# Designing a minibinder against Cys-tRNA(Pro) deacylase

The target is Cys-tRNA(Pro) deacylase from Actinomycetes, possibly one domain of the full protein. Its binding site spans strand residues such as K42 and L44, loops carrying N24 and M80, and a helical W66, with several arginines around them.

Target sequence: MSSAVEAVKATGIEYDVIRHGPVNSAAEAAAARGMEIRDLVKTLVVRRADGDFLFVLVPGDRAVSWPKLRTLLGVNRLSMPDAATAKGATGYERGTITPFGSLRAWPVIADATLRGRTVSLGAGEHGVALRVAADAAVECLGGTFADVTDLTP

The starting binder has 71 residues and two helices: NNNSNSSSEEEKEEILEFLEEILKEIEKIMNDIEEELKKASGEDKKKLEKILDELEELYFEIKQIEWEFSQ

Predicted structure:
């Protein structure tokens, strides 16, 4: 069904597909998944230049640090595309975005605090999440871990 | 006025559409600042860069709310 679920299946890593009813907050999502908010991953689509995107994986209780990310990437400015542009780059609607099964294999940067944790990621469909070990997911996606977030106030 | 008594999914989609409109307005302001940056130098450039950073932070806060509603 979802290209994301097919993609993660093809990697051979351990995963669960969690199907839950509609939710209206991160707290509801965490409860529905039996997980803590910190283990719900936000998948950001970040643009370095026109047509040059990457995924940044951010814990649900943290915010990306744009200064840290700009320094890591060696750029003066980054932006986030609107939903239509992100869909064109990834094939996914807002709220469903995941690096698994994306239209292109964009680079993946995962926040360092995700290391060693079991997390949930988007699955290309509302009300559906992938539960995976962060290390396994990042490895099979060819990604890297980096210190790119701050705690949210 | 609120006619969302019939469906929480319709209310959720209306909120998401409203957030997208706000994001579009912030993008327009950021684009205007980008144009001013082309003309700026020295201290004026640094001030505009700081304002742009603050607007990007606001933009991402709204994207966070959008993410929470999209779960």
């Amino acid at each position: 069904m979802s290209s994301a679920v097919e993609a993660v299946k093809a990697t051979g890593i351990e995963y669960d597909v969690i199907r839950h009813g509609p939710v209206n907050s991160a707290a509801e999502a965490a409860a529905a998944r039996g997980m803590e908010i910190r283990d719900l991953v936000k998948t950001l689509v970040v643009r370095r230049a026109d047509g040059d995107f990457l995924f940044v994986l951010v814990p649900g209780d943290r915010a990306v640090s744009w200064p840290k990310l700009r320094t890591l990437l060696g750029v003066n400015r980054l932006s986030m595309p609107d939903a239509a542009t992100a869909k064109g780059a990834t094939g996914y609607e807002r709220g469903t975005i995941t690096p698994f099964g994306s239209l292109r294999a964009w680079p993946v940067i995962a926040d360092a605090t995700l290391r060693g944790r079991t997390v949930s990621l988007g699955a290309g469909e509302h009300g559906v999440a992938l539960r995976v070990a962060a290390d396994a997911a990042v490895e099979c996606l060819g990604g890297t871990f980096a210190d790119v977030t701050d705690l949210t106030p | 006025n609120n006619n969302s008594n019939s469906s929480s999914e319709e209310e959720k989609e209306e909120i998401l559409e409203f957030l997208e409109e706000i994001l579009k307005e912030i993008e327009k302001i950021m684009n205007d600042i980008e144009e001013e940056l082309k003309k700026a130098s020295g201290e004026d450039k640094k001030k505009l860069e700081k304002i742009l950073d603050e607007l990007e932070e606001l933009y991402f806060e709204i994207k966070q709310i959008e993410w929470e509603f999209s779960q």

All structures and binding changes here are computational predictions, not experimental observations. Each round makes replacements in the reference, the best design so far, and is compared with it. Residues belong to the binder unless identified as the target's.

## 1. E13M, E20R and E68Q

E13 forms a salt bridge with target R94, E20 grazes target A83 and R94, and E68 rests against target A26. What happens with E13M, E20R and E68Q?

Predicted affinity falls, and the starting design remains the reference. The variant has no reliable placement. Removing two acids near the target's R94 while adding a positive charge may be unfavorable.

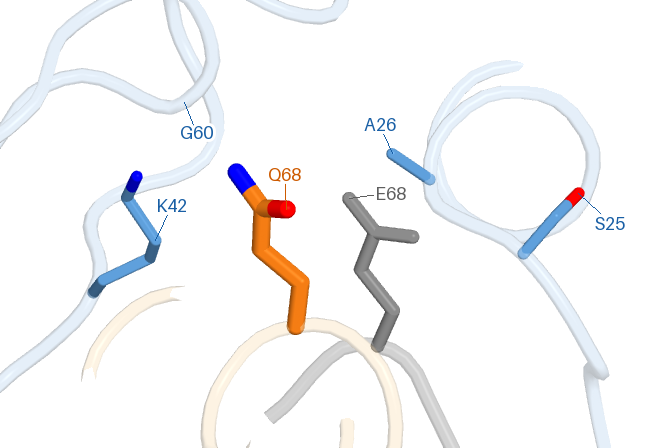
E68Q near target S25, A26, K42 and G60, with the old side chain gray, the new one orange and target residues blue. The close-ups each come from a single predicted structure, whose polar contacts are dashed; only those that persist from model to model count as bonds in the text.

## 2. K12V, L16V and E66D

K12 hydrogen-bonds to the backbone of target V23, while L16 lies against target R94 and E66 only brushes it. How do K12V, L16V and E66D fare?

The trio is predicted to destabilize the complex and is discarded. Its binding arrangement is uncertain, though all three side chains are shorter, and valine cannot supply lysine's hydrogen bond.

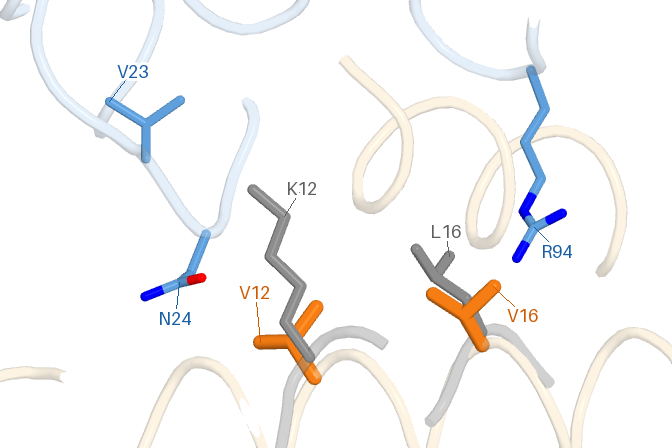
K12V and L16V overlaid on the earlier pose, with target V23, N24 and R94.

## 3. L55V and K63W

L55 has no lasting target contact, and K63 leans on target M80. What do L55V and K63W do?

Predicted affinity rises sharply, making this the reference. V55 still has no steady partner, but W63 spreads across target K42, T43, L44 and M80. Its broad ring probably buries more nonpolar surface and avoids placing a positive charge beside the target's lysine, though neither replacement is tested alone.

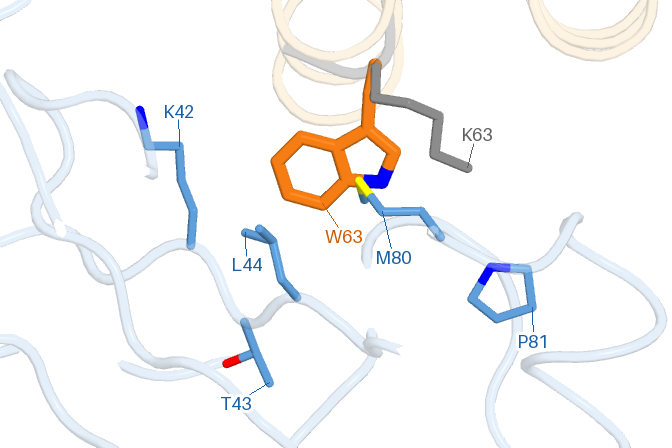
K63W with target K42, T43, L44, M80 and P81.

## 4. K12E and W63Y

K12 hydrogen-bonds to target N24 and the V23 backbone, while W63 covers target K42, T43, L44 and M80. What follows from K12E and W63Y?

They are predicted to destabilize the complex, so neither is kept. E12 hardly reaches lysine's former partners, and Y63 contacts target L44 and R94. Lost hydrogen bonds and a smaller ring could both contribute.

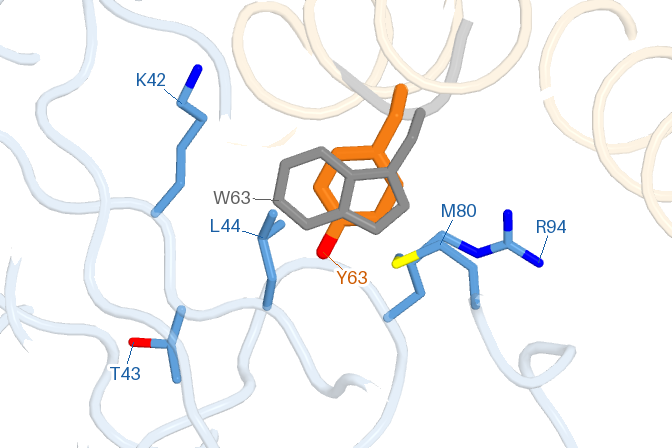
W63Y with target K42, T43, L44, M80 and R94.

## 5. D53F and E68K

D53 pairs with target R70. E68 touches target S25 and A26 and hydrogen-bonds to the latter's backbone. Where do D53F and E68K lead?

Predicted affinity falls steeply, and the reference stands. No dependable pose emerges. Losing two acids and adding a lysine may suit this arginine-rich site poorly.

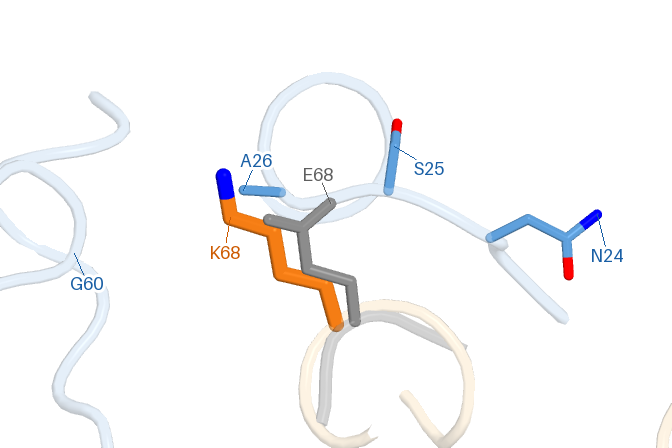
E68K overlaid on the earlier pose, with target N24, S25, A26 and G60.

## 6. E34W and F60Y

E34 makes a salt bridge with target R77, and F60 sits against target L44, A63 and V64. What is the effect of E34W and F60Y?

The pair is predicted to stabilize the complex greatly and becomes the reference. W34 lies against target N76 and R77, while Y60 keeps the ring's contacts and adds a hydrogen bond to target K42. Added buried surface and the new hydroxyl plausibly outweigh the lost salt bridge.

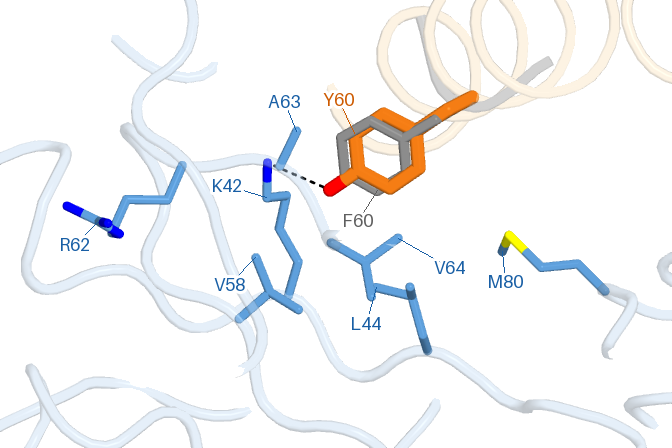
F60Y with target K42, L44, A63, V64 and M80.

## 7. E27N and W63V

E27 pairs with target R47, and W63 contacts target K42, L44 and M80. How does the complex respond to E27N and W63V?

A large fall in predicted affinity leaves the reference unchanged. N27 loses the salt bridge and just grazes target M80, while V63 retains only that methionine. Valine is probably too small to cover the patch.

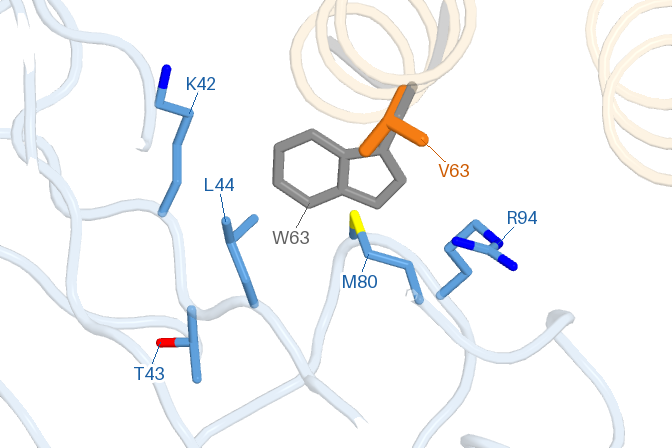
W63V with target K42, T43, L44, M80 and R94.

## 8. K24E, E27V and E68F

K24 touches target D82, E27 pairs with target R47, and E68 packs and hydrogen-bonds at target S25 and A26. What comes of K24E, E27V and E68F?

Predicted affinity falls, and the set is dropped. F68 extends to target K42 and G60 but loses the hydrogen bonds. V27 has no steady partner, and E24 puts negative charge beside target D82. These polar costs may exceed any packing benefit.

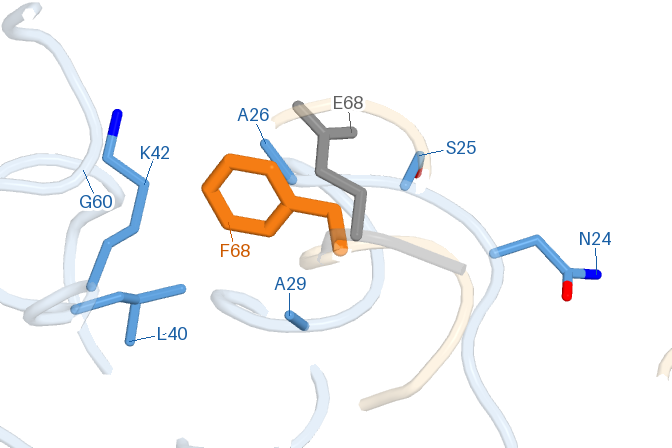
E68F with target S25, A26, K42 and G60.

## 9. E56N, E66D and F69L

E56 touches target W66 and pairs with target R70, E66 rests on target R94, and F69 meets target N24. What do E56N, E66D and F69L bring?

Together they are predicted to stabilize the complex, and all enter the reference. N56 contacts target W66 and S79 and hydrogen-bonds to the target's M80 backbone. D66 only skims target R94, and L69 stays on target N24. The backbone bond may help, but the binder also shifts, so the cause is uncertain.

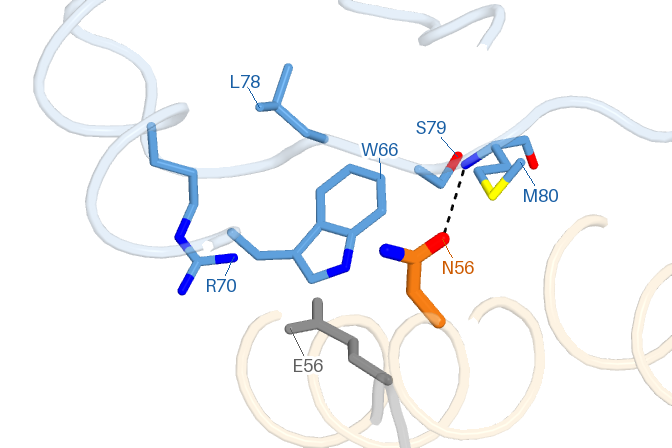
E56N with target W66, R70, S79 and M80.

## 10. D53N and E68D

D53 forms a salt bridge with target R70, and E68 lies against target A26. How do D53N and E68D compare?

They are predicted to destabilize the complex severely and are set aside. N53 makes only glancing contacts, including with target R70, while D68 moves to target S25. Since aspartate preserves the charge at 68, glutamate's reach may matter, alongside the lost salt bridge.

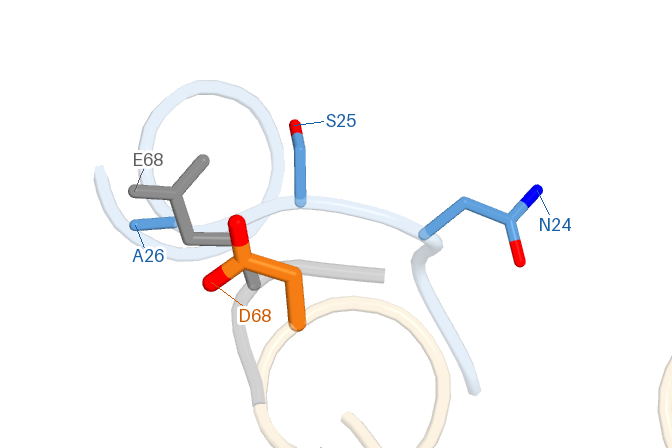
E68D with target N24, S25 and A26.

## 11. E21D and D53N

E21 has no consistent target partner, whereas D53 pairs with target R70. What results from E21D and D53N?

Predicted affinity falls, so the reference holds. D21 remains without a partner, and N53 hydrogen-bonds to target R70. A neutral bond may be a weaker substitute here, though aspartate at 21 could also make the helix less stable.

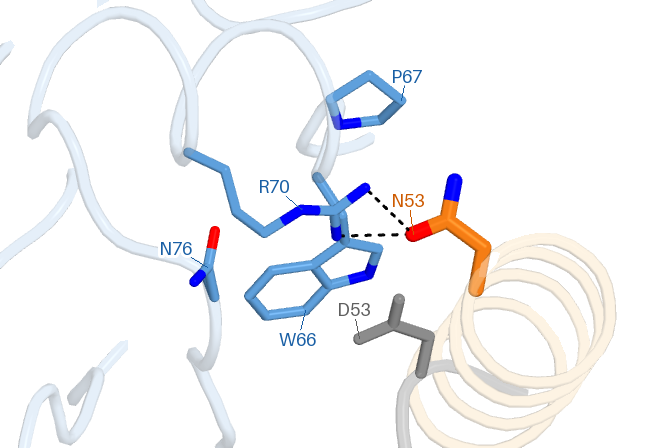
D53N with target W66, P67, R70 and N76.

## 12. N56E and W63K

N56 touches target W66 and S79 and bonds to the target's M80 backbone. W63 covers target K42, L44, M80 and R94. What if N56E and W63K restore the starting residues?

Predicted affinity drops sharply, and neither reversal is kept. E56 pairs with target R77 but loses the backbone bond. K63 gives up the ring's packing and brings positive charge near target R94, a likely double cost.

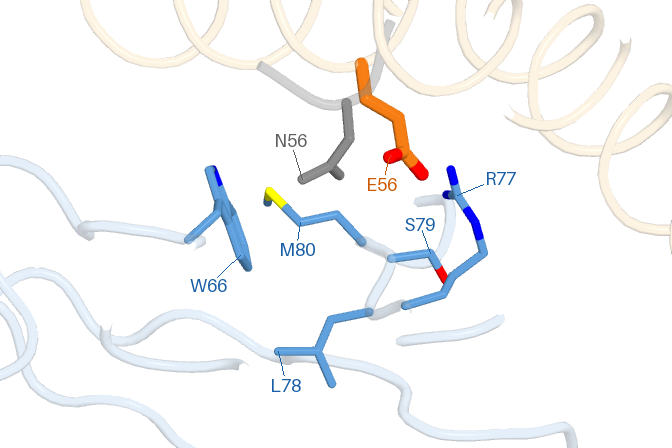
N56E with target W66, R77, S79 and M80.

## 13. D32K, L37I and E49D

D32 has no steady target contact, L37 rests on target R77, and E49 brushes target N76 and R77. What changes with D32K, L37I and E49D?

Predicted affinity is essentially level, and the reference is retained. K32 finds no partner, I37 keeps the packing, and D49 pairs with target R77. That salt bridge may be too exposed to water to add much.

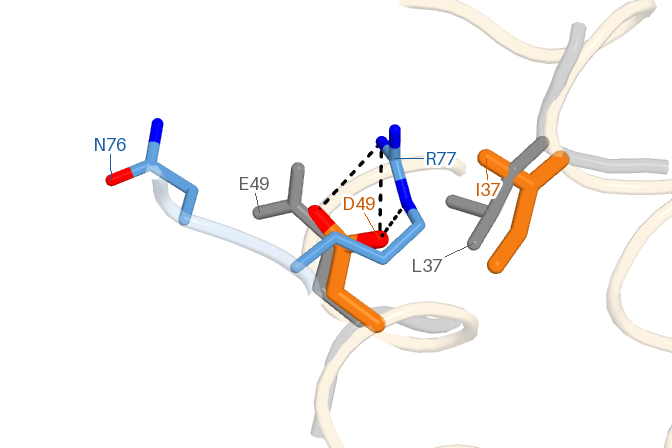
E49D and L37I with target N76 and R77.

## 14. E35A, E49D and D53N

E35 sits near the like-charged target D50, E49 grazes target N76 and R77, and D53 pairs with target R70. How do E35A, E49D and D53N perform?

The predicted stability hardly changes, so the reference stays. A35 removes the charge conflict, D49 pairs with target R77, and N53 hydrogen-bonds to the backbones of target N76 and L78. These gains may offset the missing R70 salt bridge.

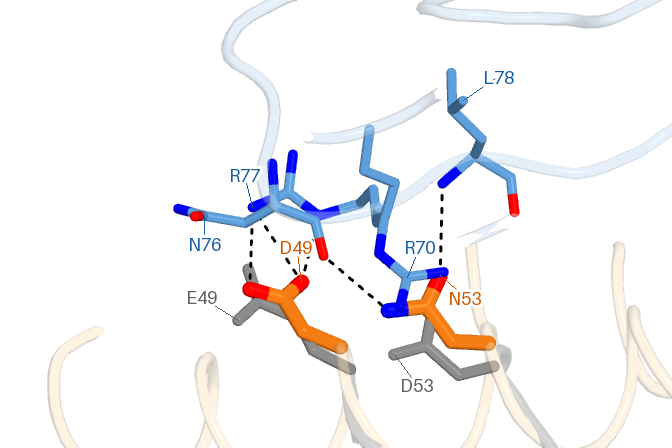
D53N and E49D with target R70, N76, R77 and L78.

## 15. L23V and Q71H

L23 lies against target R94, and Q71 hydrogen-bonds to target R33 and the backbones of target G95 and G127. What is the result of L23V and Q71H?

The pair is predicted to destabilize the complex considerably and is not adopted. V23 in the binder loses contact. H71 keeps the bond to target R33 and touches target V23 and A29, but loses both glycine bonds. Leucine's reach and glutamine's bonding geometry may both matter.

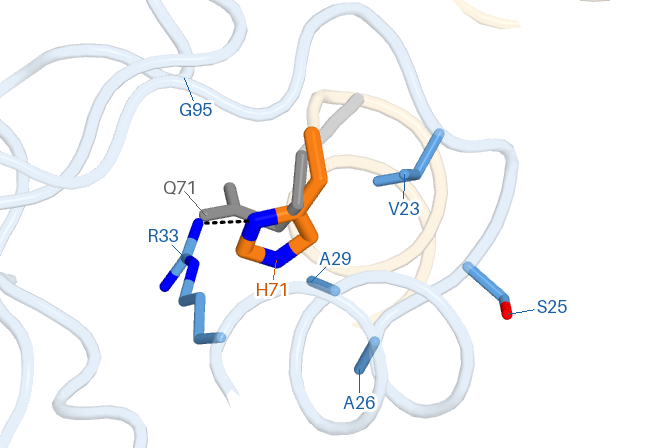
Q71H with target V23, A29, R33 and G95.

## 16. L37V and E49D

L37 contacts target R77, while E49 just skims target N76 and R77. What do L37V and E49D yield?

Predicted affinity stays about the same, as does the choice of reference. V37 still touches target R77, and D49 forms a salt bridge with it. Position 37 appears tolerant of different branched nonpolar residues, at least alongside D49.

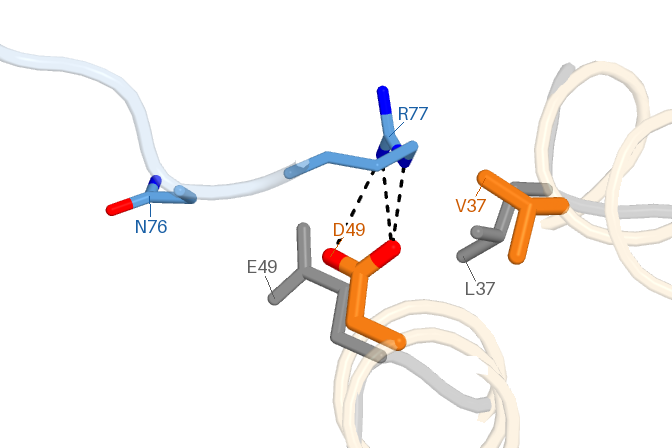
E49D and L37V with target N76 and R77.

## 17. E20D, E49L and D53A

E20 brushes target R94, E49 grazes target N76 and R77, and D53 pairs with target R70. Where do E20D, E49L and D53A leave the design?

They are predicted to destabilize the complex and are not carried forward. D20 pairs with target R94 and L49 packs against target N76 and R77, but A53 scarcely reaches target R70. The new contacts perhaps fail to replace a polar partner at 53.

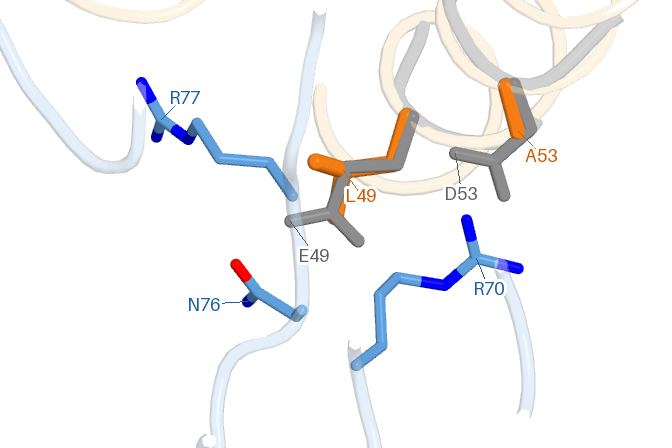
E49L and D53A with target R70, N76 and R77.

## 18. M30Q and W34Q

M30 lightly touches target S79 and M80. W34 contacts target R47, R48, A49, R77 and S79 and hydrogen-bonds to target D50. What happens with M30Q and W34Q?

Predicted affinity falls a long way, and the reference is unchanged. Q30 hydrogen-bonds to target R77, but Q34 has no lasting contact. Losing tryptophan's broad footprint is the likeliest explanation.

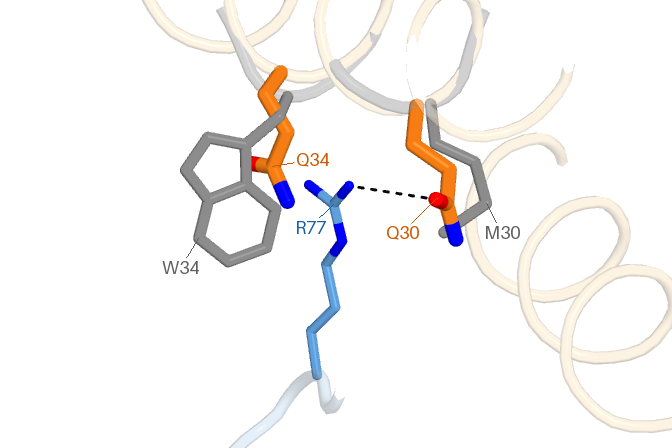
W34Q and M30Q near target R77, with the old binder overlaid on the new pose.

## The resulting design

The best design comes from round 9 and carries E34W, L55V, E56N, F60Y, K63W, E66D and F69L. Its interface is modelled with confidence, and its predicted affinity is far above that of the start.

Final sequence: NNNSNSSSEEEKEEILEFLEEILKEIEKIMNDIWEELKKASGEDKKKLEKILDEVNELYYEIWQIDWELSQ

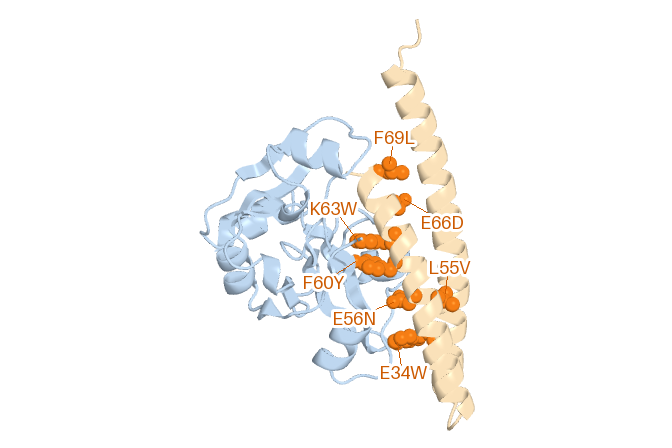
The final complex, with the target pale blue, the binder pale orange and side chains that differ from the start as orange spheres.

## What does this target want from a binder?

The predictions favor large aromatic side chains at the heart of the interface: W63 over target K42, L44 and M80, Y60 against target L44, A63 and V64, and W34 between target R47 and R77. W67 contacts target L40 and K42 but is never varied.

Around them, the favored design has polar groups that reach specific partners. N56 bonds to the target's M80 backbone, K12 to its V23 backbone, and Q71 to its R33 and G95. D53 and E27 pair with target arginines, although asparagine at 53 is tolerated in one combination. L23 and E68 supply packing, and every variant replacing either has lower predicted affinity. Positions 37 and 49 look more forgiving.

The predictions argue against shrinking either tryptophan at 34 or 63, placing like charges together, and assuming that an extra salt bridge will help. Because replacements always come in groups, each single-position preference remains an inference.